The target, the Prs ADP-ribosylating antitoxin from Sphingobium sp.: MSELETGARKAQGKGTPPFAYKALYRASPVDRIGVIKKGVAASDLKRFIAALHVDQKVMFDALNLKTATVNKKAANNQPLSTEDSERVLGLAKLVGQLEDMVEESGETDGFDAPEWLSSWLRQPLPALGGVNPIDLLDTMEGQAVVSRALAQIQSGAFA

The starting design, a 66-residue minibinder: QPISLKRPKKTFIKFMKKLGPGASPIIIRLGETMLAMARQAAAEADADEEDIELIEELERLLREAQ

Structure prediction before any mutation:
């Protein structure tokens, strides 16, 4: 709980991730709900999107976020709404899922999970009927589908 | 489109250094996923020499990683 809250509240400089992705993924549903209801700082969202190495507008559209609203909240040091925070933290949780998959093998050094995931999100997947996973991020049902597709990489079900 | 456009080649190249003999099962599966993505992109668009070389190098590394 405290590690999760520390990661979510950190106004990190360069070199540290804006969220504790793996901790967010490993947290209990109740602990994640607490972080979601507290809200994501709009400045932390902007740092998170930068770490994905994808155009900000592309990711804001994918998460159904309005640029004007995010910029206003960042300027006023305000958190995102609960609903927007849930979608943002859901994507951060997917990054944490990938980190957790790789860590279980003992191969954590040098792996850029946010960048790898963002590349994968933009490719059509046969398991999704040719849909790009990034197009499913605007709902929590869609994110659950994406999480399952990501988990299936580890099982080898699509080899 | 220009070959110089920002593709995530840096991430792919850095990741490919993890492939090879002794790679863990999850790294092999991530590599197979990258290969499938690269093959699909090449089939759907004009693949350049760099795209073809990336595919061939991924295939080689995955064969060696077994």
């Amino acid at each position: 709980m405290s590690e999760l809250e520390t990661g979510a509240r950190k106004a990190q400089g360069k070199g540290t991730p804006p969220f504790a992705y793996k901790a967010l993924y490993r947290a209990s549903p109740v602990d994640r709900i607490g972080v979601i209801k507290k809200g994501v700082a709009a400045s932390d969202l902007k740092r998170f999107i930068a770490a994905l190495h994808v155009d900000q507008k592309v990711m804001f559209d994918a998460l159904n976020l309005k640029t004007a609203t995010v910029n206003k909240k960042a300027a006023n040091n305000q958190p995102l709404s609960t609903e927007d925070s849930e979608r943002v933290l859901g994507l951060a949780k997917l990054v944490g899922q990938l980190e957790d998959m790789v860590e279980e093998s003992g191969e954590t050094d040098g792996f850029d999970a946010p960048e790898w995931l963002s590349s994968w999100l933009r490719q059509p997947l046969p398991a999704l009927g040719g849909v790009n996973p990034i197009d499913l991020l605007d709902t929590m049902e869609g994110q659950a589908v994406v999480s399952r597709a990501l988990a299936q990489i580890q099982s080898g079900a699509f080899a | 489109q220009p070959i110089s456009l920002k593709r995530p080649k840096k991430t792919f190249i850095k990741f490919m250094k993890k492939l090879g003999p002794g790679a863990s099962p999850i790294i092999i599966r991530l590599g197979e996923t990258m290969l499938a993505m690269a093959r699909q992109a090449a089939a759907e668009a004009d693949a350049d020499e760099e795209d073809i070389e990336l595919i061939e190098e991924l295939e080689r590394l995955l064969r060696e990683a077994q």

The target site combined a hydrophobic patch (Leu98, Met101, Phe111, Trp116, Trp120, Ile153) with an acidic rim (Glu107, Asp109, Glu115). The binder's second helix laid Ile26, Leu30, Thr33, Met34 and Met37 across the patch, while its first helix brought Phe15 to the aromatic rings and Thr11 and Lys18 to the rim. Structures and outcomes were computed rather than measured, each verdict reflecting how a model judged the predicted interface.

## Candidate 1: I26M

I26M, in the second helix, was predicted to boost binding and became the current lead. Isoleucine had touched target Met101 and Gln154. Methionine also reached Val102, Ser105 and Ile153, and its backbone hydrogen-bonded to Ser105. A longer side chain, unbranched near the backbone, probably fitted this largely nonpolar pocket better.

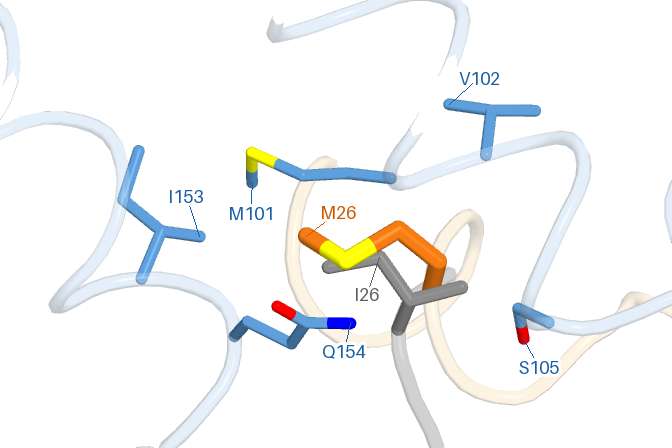
I26M, with the old side chain gray, the new one orange, and target Met101, Val102, Ser105, Ile153 and Gln154 blue. Only one of the repeated predictions is pictured each time, with dashes for its possible hydrogen bonds; some don't hold up in repeat predictions, and the text doesn't count them.

## Candidate 2: F12N, P25N, M34Y

F12N, P25N and M34Y together underperformed the current lead in silico. Binder Asn12 gained a hydrogen bond to target Ser119, but Asn25 found no lasting partner, and Tyr34 only grazed target Trp116, against which methionine had packed. Binder Thr11 and Lys14 also lost target Glu115. The new bond apparently could not offset these losses.

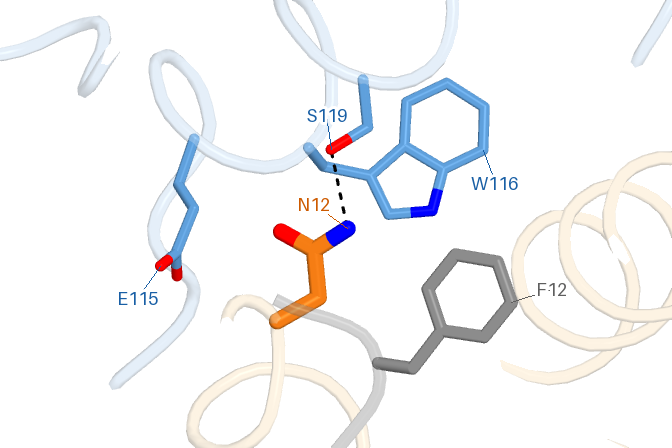
F12N beside target Glu115, Trp116 and Ser119.

## Candidate 3: K18R, I27H, T33L

K18R, I27H and T33L came out ahead in the prediction and were carried forward. In a shifted pose, binder Arg18 formed a salt bridge with target Asp109, whereas lysine had paired with Glu107. Binder His27 hydrogen-bonded to the backbone of target Glu107, which isoleucine's side chain could not do. Binder Leu33 kept threonine's contact with target Trp116 and added Ile153. Each change suited its surroundings, but their contributions could not be separated.

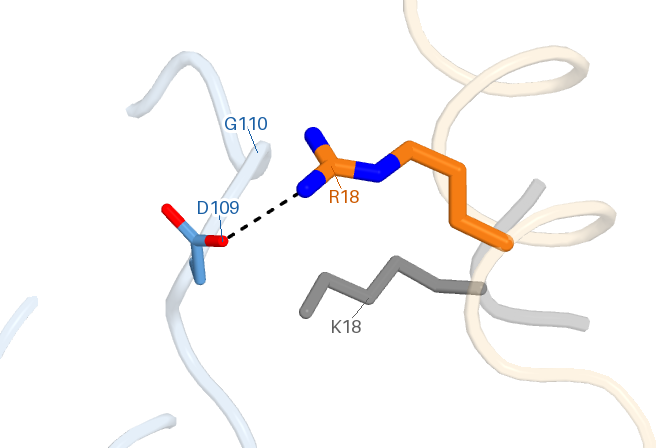
K18R near target Asp109 and Gly110, with the old binder overlaid on the new pose.

## Candidate 4: M26I

With the reversion M26I, predicted binding was far weaker than for the current lead. Methionine had occupied the pocket around target Met101 and Ile153, while the isoleucine variant could not be placed reliably. Branching beside the backbone may have fitted poorly, although the starting design had accommodated it.

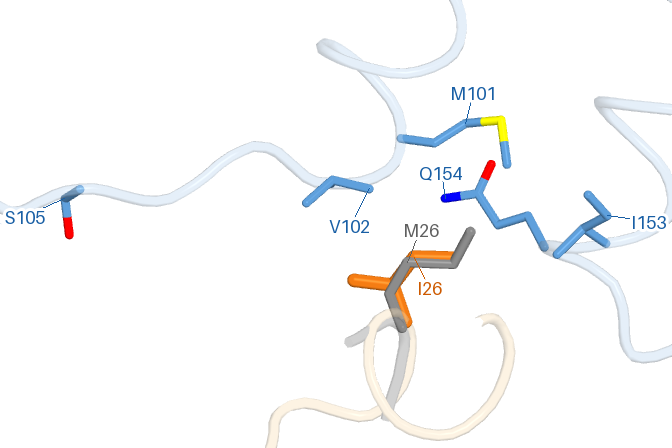
M26I among target Met101, Val102, Ser105, Ile153 and Gln154.

## Candidate 5: I3V, F15L, M34L

I3V, F15L and M34L fell far behind in the prediction. In the current lead, binder Ile3 touched target Arg122, Phe15 covered the target's Asp109 to Phe111 loop, and Met34 met target Trp116. No dependable pose emerged afterward, so lost packing from the shorter side chains was only a possible explanation.

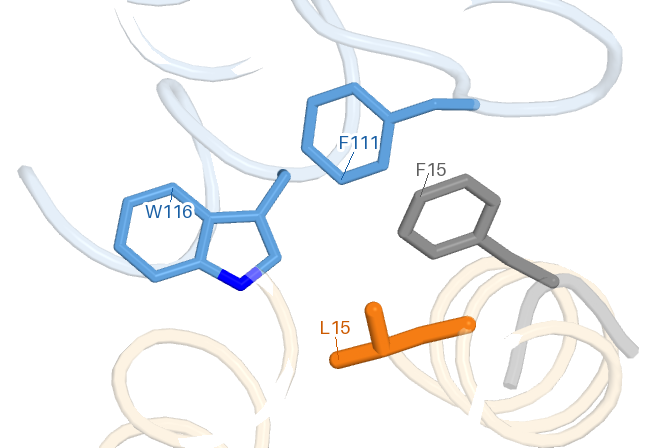
F15L near target Phe111 and Trp116, with the old binder overlaid on the new pose.

## Candidate 6: M26L, H27I, L33E

Predicted affinity was much lower with M26L, H27I and L33E. Binder Leu26 kept methionine's neighbors, but Ile27 gave up the hydrogen bond to target Glu107, and Glu33 set a carboxylate against nonpolar target Trp116 and Ile153. Binder Arg7 also lost its salt bridge to target Glu115. The missing bonds and the cost of stripping water from a charge were plausible causes.

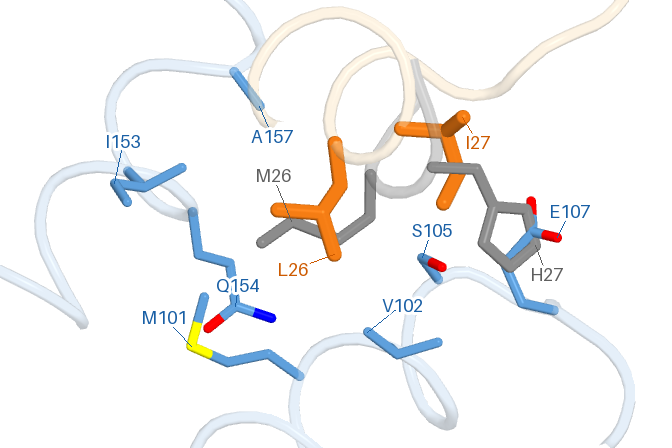
M26L and H27I with target Met101, Val102, Ser105, Glu107 and Ile153.

## Candidate 7: T11H, P25G, Q40L

The combination of T11H, P25G and Q40L was predicted to diminish binding sharply. Binder His11 preserved the hydrogen bond to target Glu115 but lost threonine's contact with Asp112. Position 25 stayed unengaged, and Leu40 touched target Pro124 as glutamine had. The harm may have been indirect, since binder Arg18 traded target Asp109 for Glu107 and binder His27 lost its packing. Glycine could also have loosened the second helix.

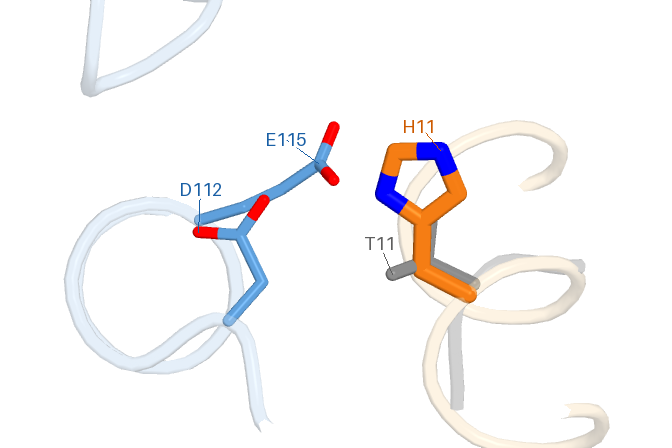
T11H beside target Asp112 and Glu115.

## Candidate 8: H27R

H27R alone underperformed the current lead by a wide margin in silico. Arginine retained histidine's hydrogen bond to target Glu107 and added others to Val102 and Ser105, but no longer packed against Glu107. Farther away, binder Arg7 let go of target His53. The compact histidine ring may have seated the binder better, despite making fewer hydrogen bonds.

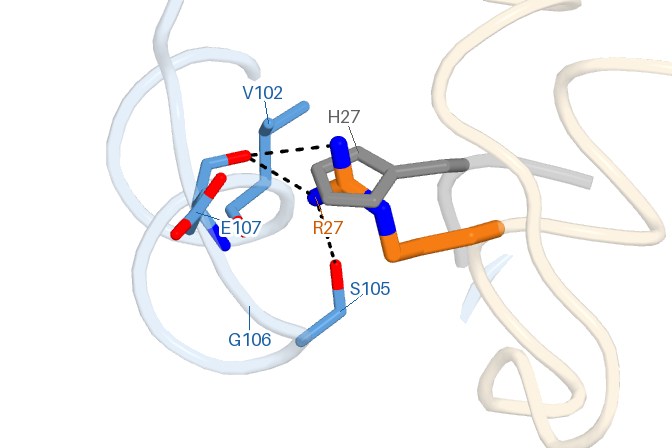
H27R with target Val102, Ser105, Gly106 and Glu107.

## Candidate 9: S4D, M26L, A41E

S4D, M26L and A41E outperformed the current lead in silico and replaced it. Where serine had been unengaged, binder Asp4 hydrogen-bonded through its backbone to target His53. Binder Pro8 also met that histidine, and Ile3 moved from target Arg122 to His53, Val54 and Asp55. Binder Leu26 preserved methionine's pocket contacts, while Glu41 merely brushed target Gln123, which alanine had not reached. A better-seated N-terminus was a plausible source of the gain, though no replacement was tested alone.

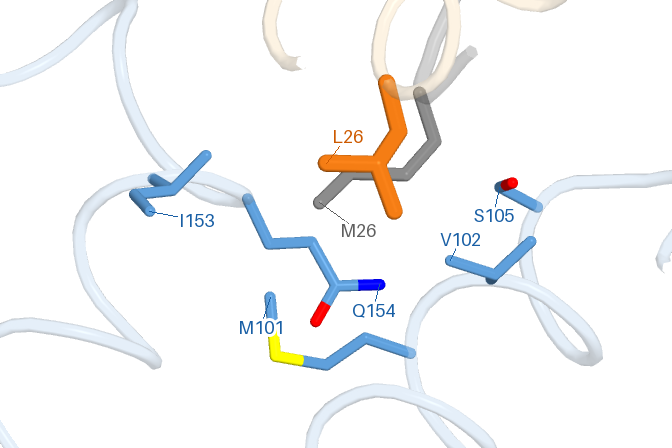
M26L among target Met101, Val102, Ser105, Ile153 and Gln154.

## Candidate 10: K10R, F15L, Q40H

K10R, F15L and Q40H left predicted binding essentially unchanged and were not kept. Position 10 remained off the interface. Binder Leu15 held target Gly110 and Phe111 but lost Thr108 and Asp109, and His40 exchanged a glancing contact with target Gln123 for packing against Pro124. Binder Ile3 and Asp4 left target His53, while binder Arg29 gained target Phe158, so gains and losses may have balanced.

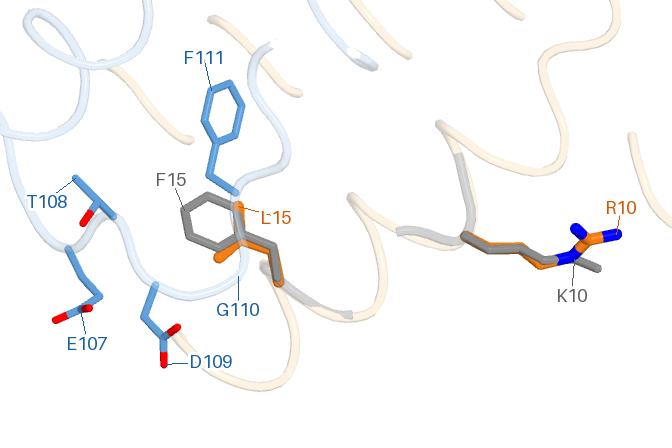
F15L and K10R with the target loop from Glu107 to Phe111.

## Candidate 11: F15L, Q40H, I55R

Predicted binding was weaker with F15L, Q40H and I55R. Binder Leu15 again covered less of the target loop, and Ile3 and Asp4 again left target His53, although binder His40 hydrogen-bonded to target Gln123. Position 55, in the third helix, had no stable contact before or after. Comparison with the previous candidate cast suspicion on I55R, though K10R also differed.

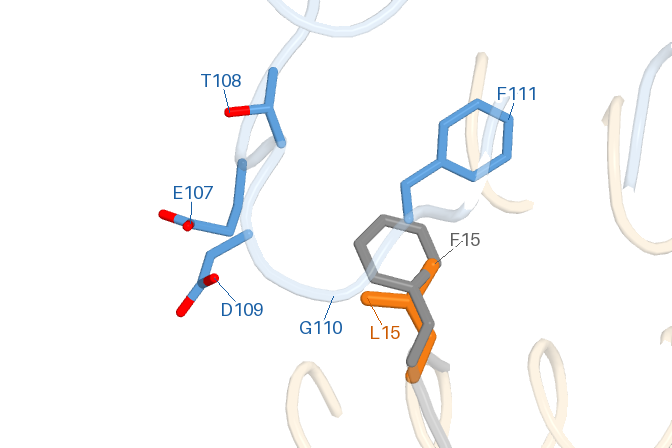
F15L against target Glu107, Thr108, Asp109, Gly110 and Phe111.

## Candidate 12: I3F, R7K, P8Q

I3F, R7K and P8Q came out far behind in the prediction. The bulkier binder Phe3 lay against target Arg122 and Gln123 instead of the His53 loop. Lys7 kept arginine's salt bridge to target Glu115 but not its hydrogen bond to His53, and binder Gln8 touched Glu115 rather than His53. Binder Met34 also lost target Trp116, suggesting that the disturbance reached the hydrophobic patch.

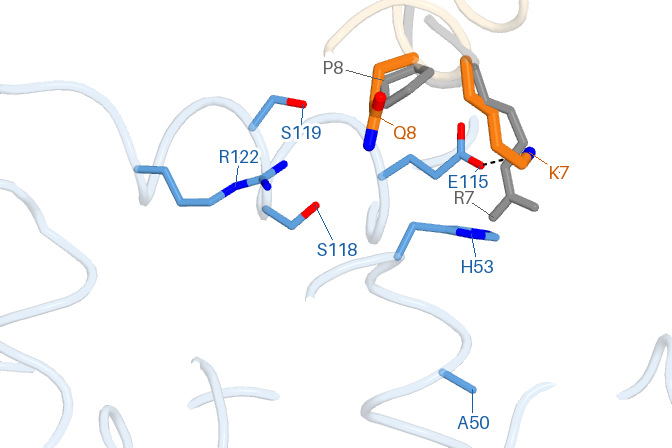
R7K and P8Q near target His53, Glu115 and Arg122.

## Candidate 13: L19N, L26K, M37S

L19N, L26K and M37S were predicted to diminish binding greatly. Binder Leu19 had rested on target Glu107, Leu26 in the target's Met101 pocket, and Met37 against target Trp116 and Trp120. The variant had no trustworthy pose, but putting polar or charged groups at these packing positions probably undermined the hydrophobic interface.

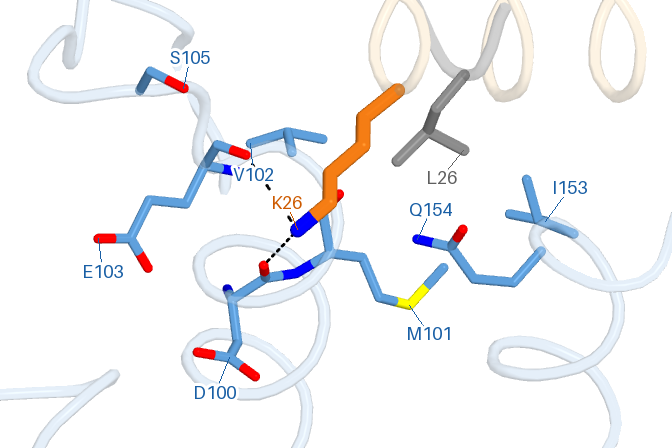
L26K among target Met101, Val102, Ser105, Ile153 and Gln154.

## Candidate 14: I55R

On its own, I55R lowered predicted affinity. Neither side chain engaged the target, so direct contacts did not explain the result. Binder Ile3, Asp4 and Pro8 lost target His53, perhaps because the new charge disturbed the binder's own fold.

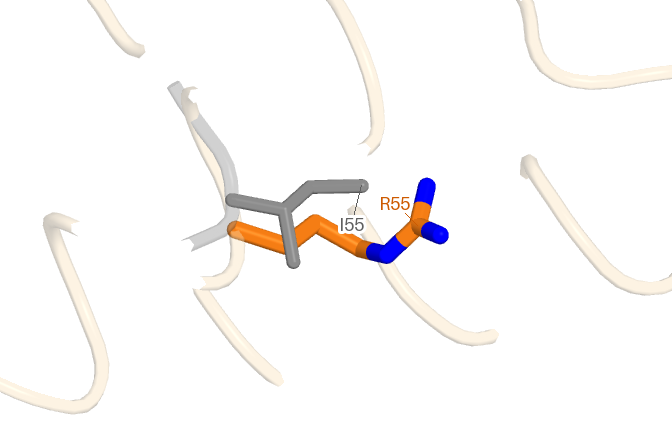
I55R, with no target residue near enough to be drawn.

## The resulting design

Candidate 9 was the best overall, with far stronger predicted binding than the starting design. It carried S4D, K18R, I26L, I27H, T33L and A41E.

Its sequence: QPIDLKRPKKTFIKFMKRLGPGASPLHIRLGELMLAMARQEAAEADADEEDIELIEELERLLREAQ

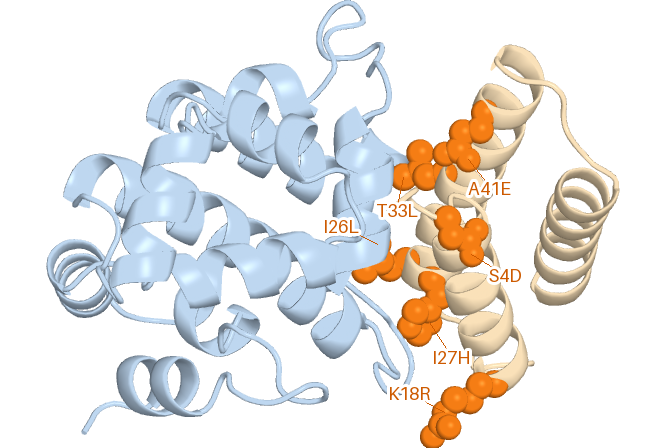
The final complex, with the target pale blue, the binder pale orange, and side chains differing from the start as orange spheres.

The predictions favored a nonpolar face on the binder's second helix: leucine or methionine at position 26 for the target's Met101 pocket, and Leu30, Leu33, Met34 and Met37 around target Trp116. Binder Phe12 and Phe15 covered target Phe111, though leucine at 15 was tolerated in one combination.

At the rim, the favored design paired binder His27 with the backbone of target Glu107, Arg18 with target Asp109, and Arg7 and Thr11 with target Glu115. Its Ile3, Asp4 and Pro8 lay against target His53.

The predictions disfavored isoleucine at binder position 26 and arginine at 27 or 55, each tested alone. Evidence from combined replacements also argued against charged or small polar side chains on the nonpolar face.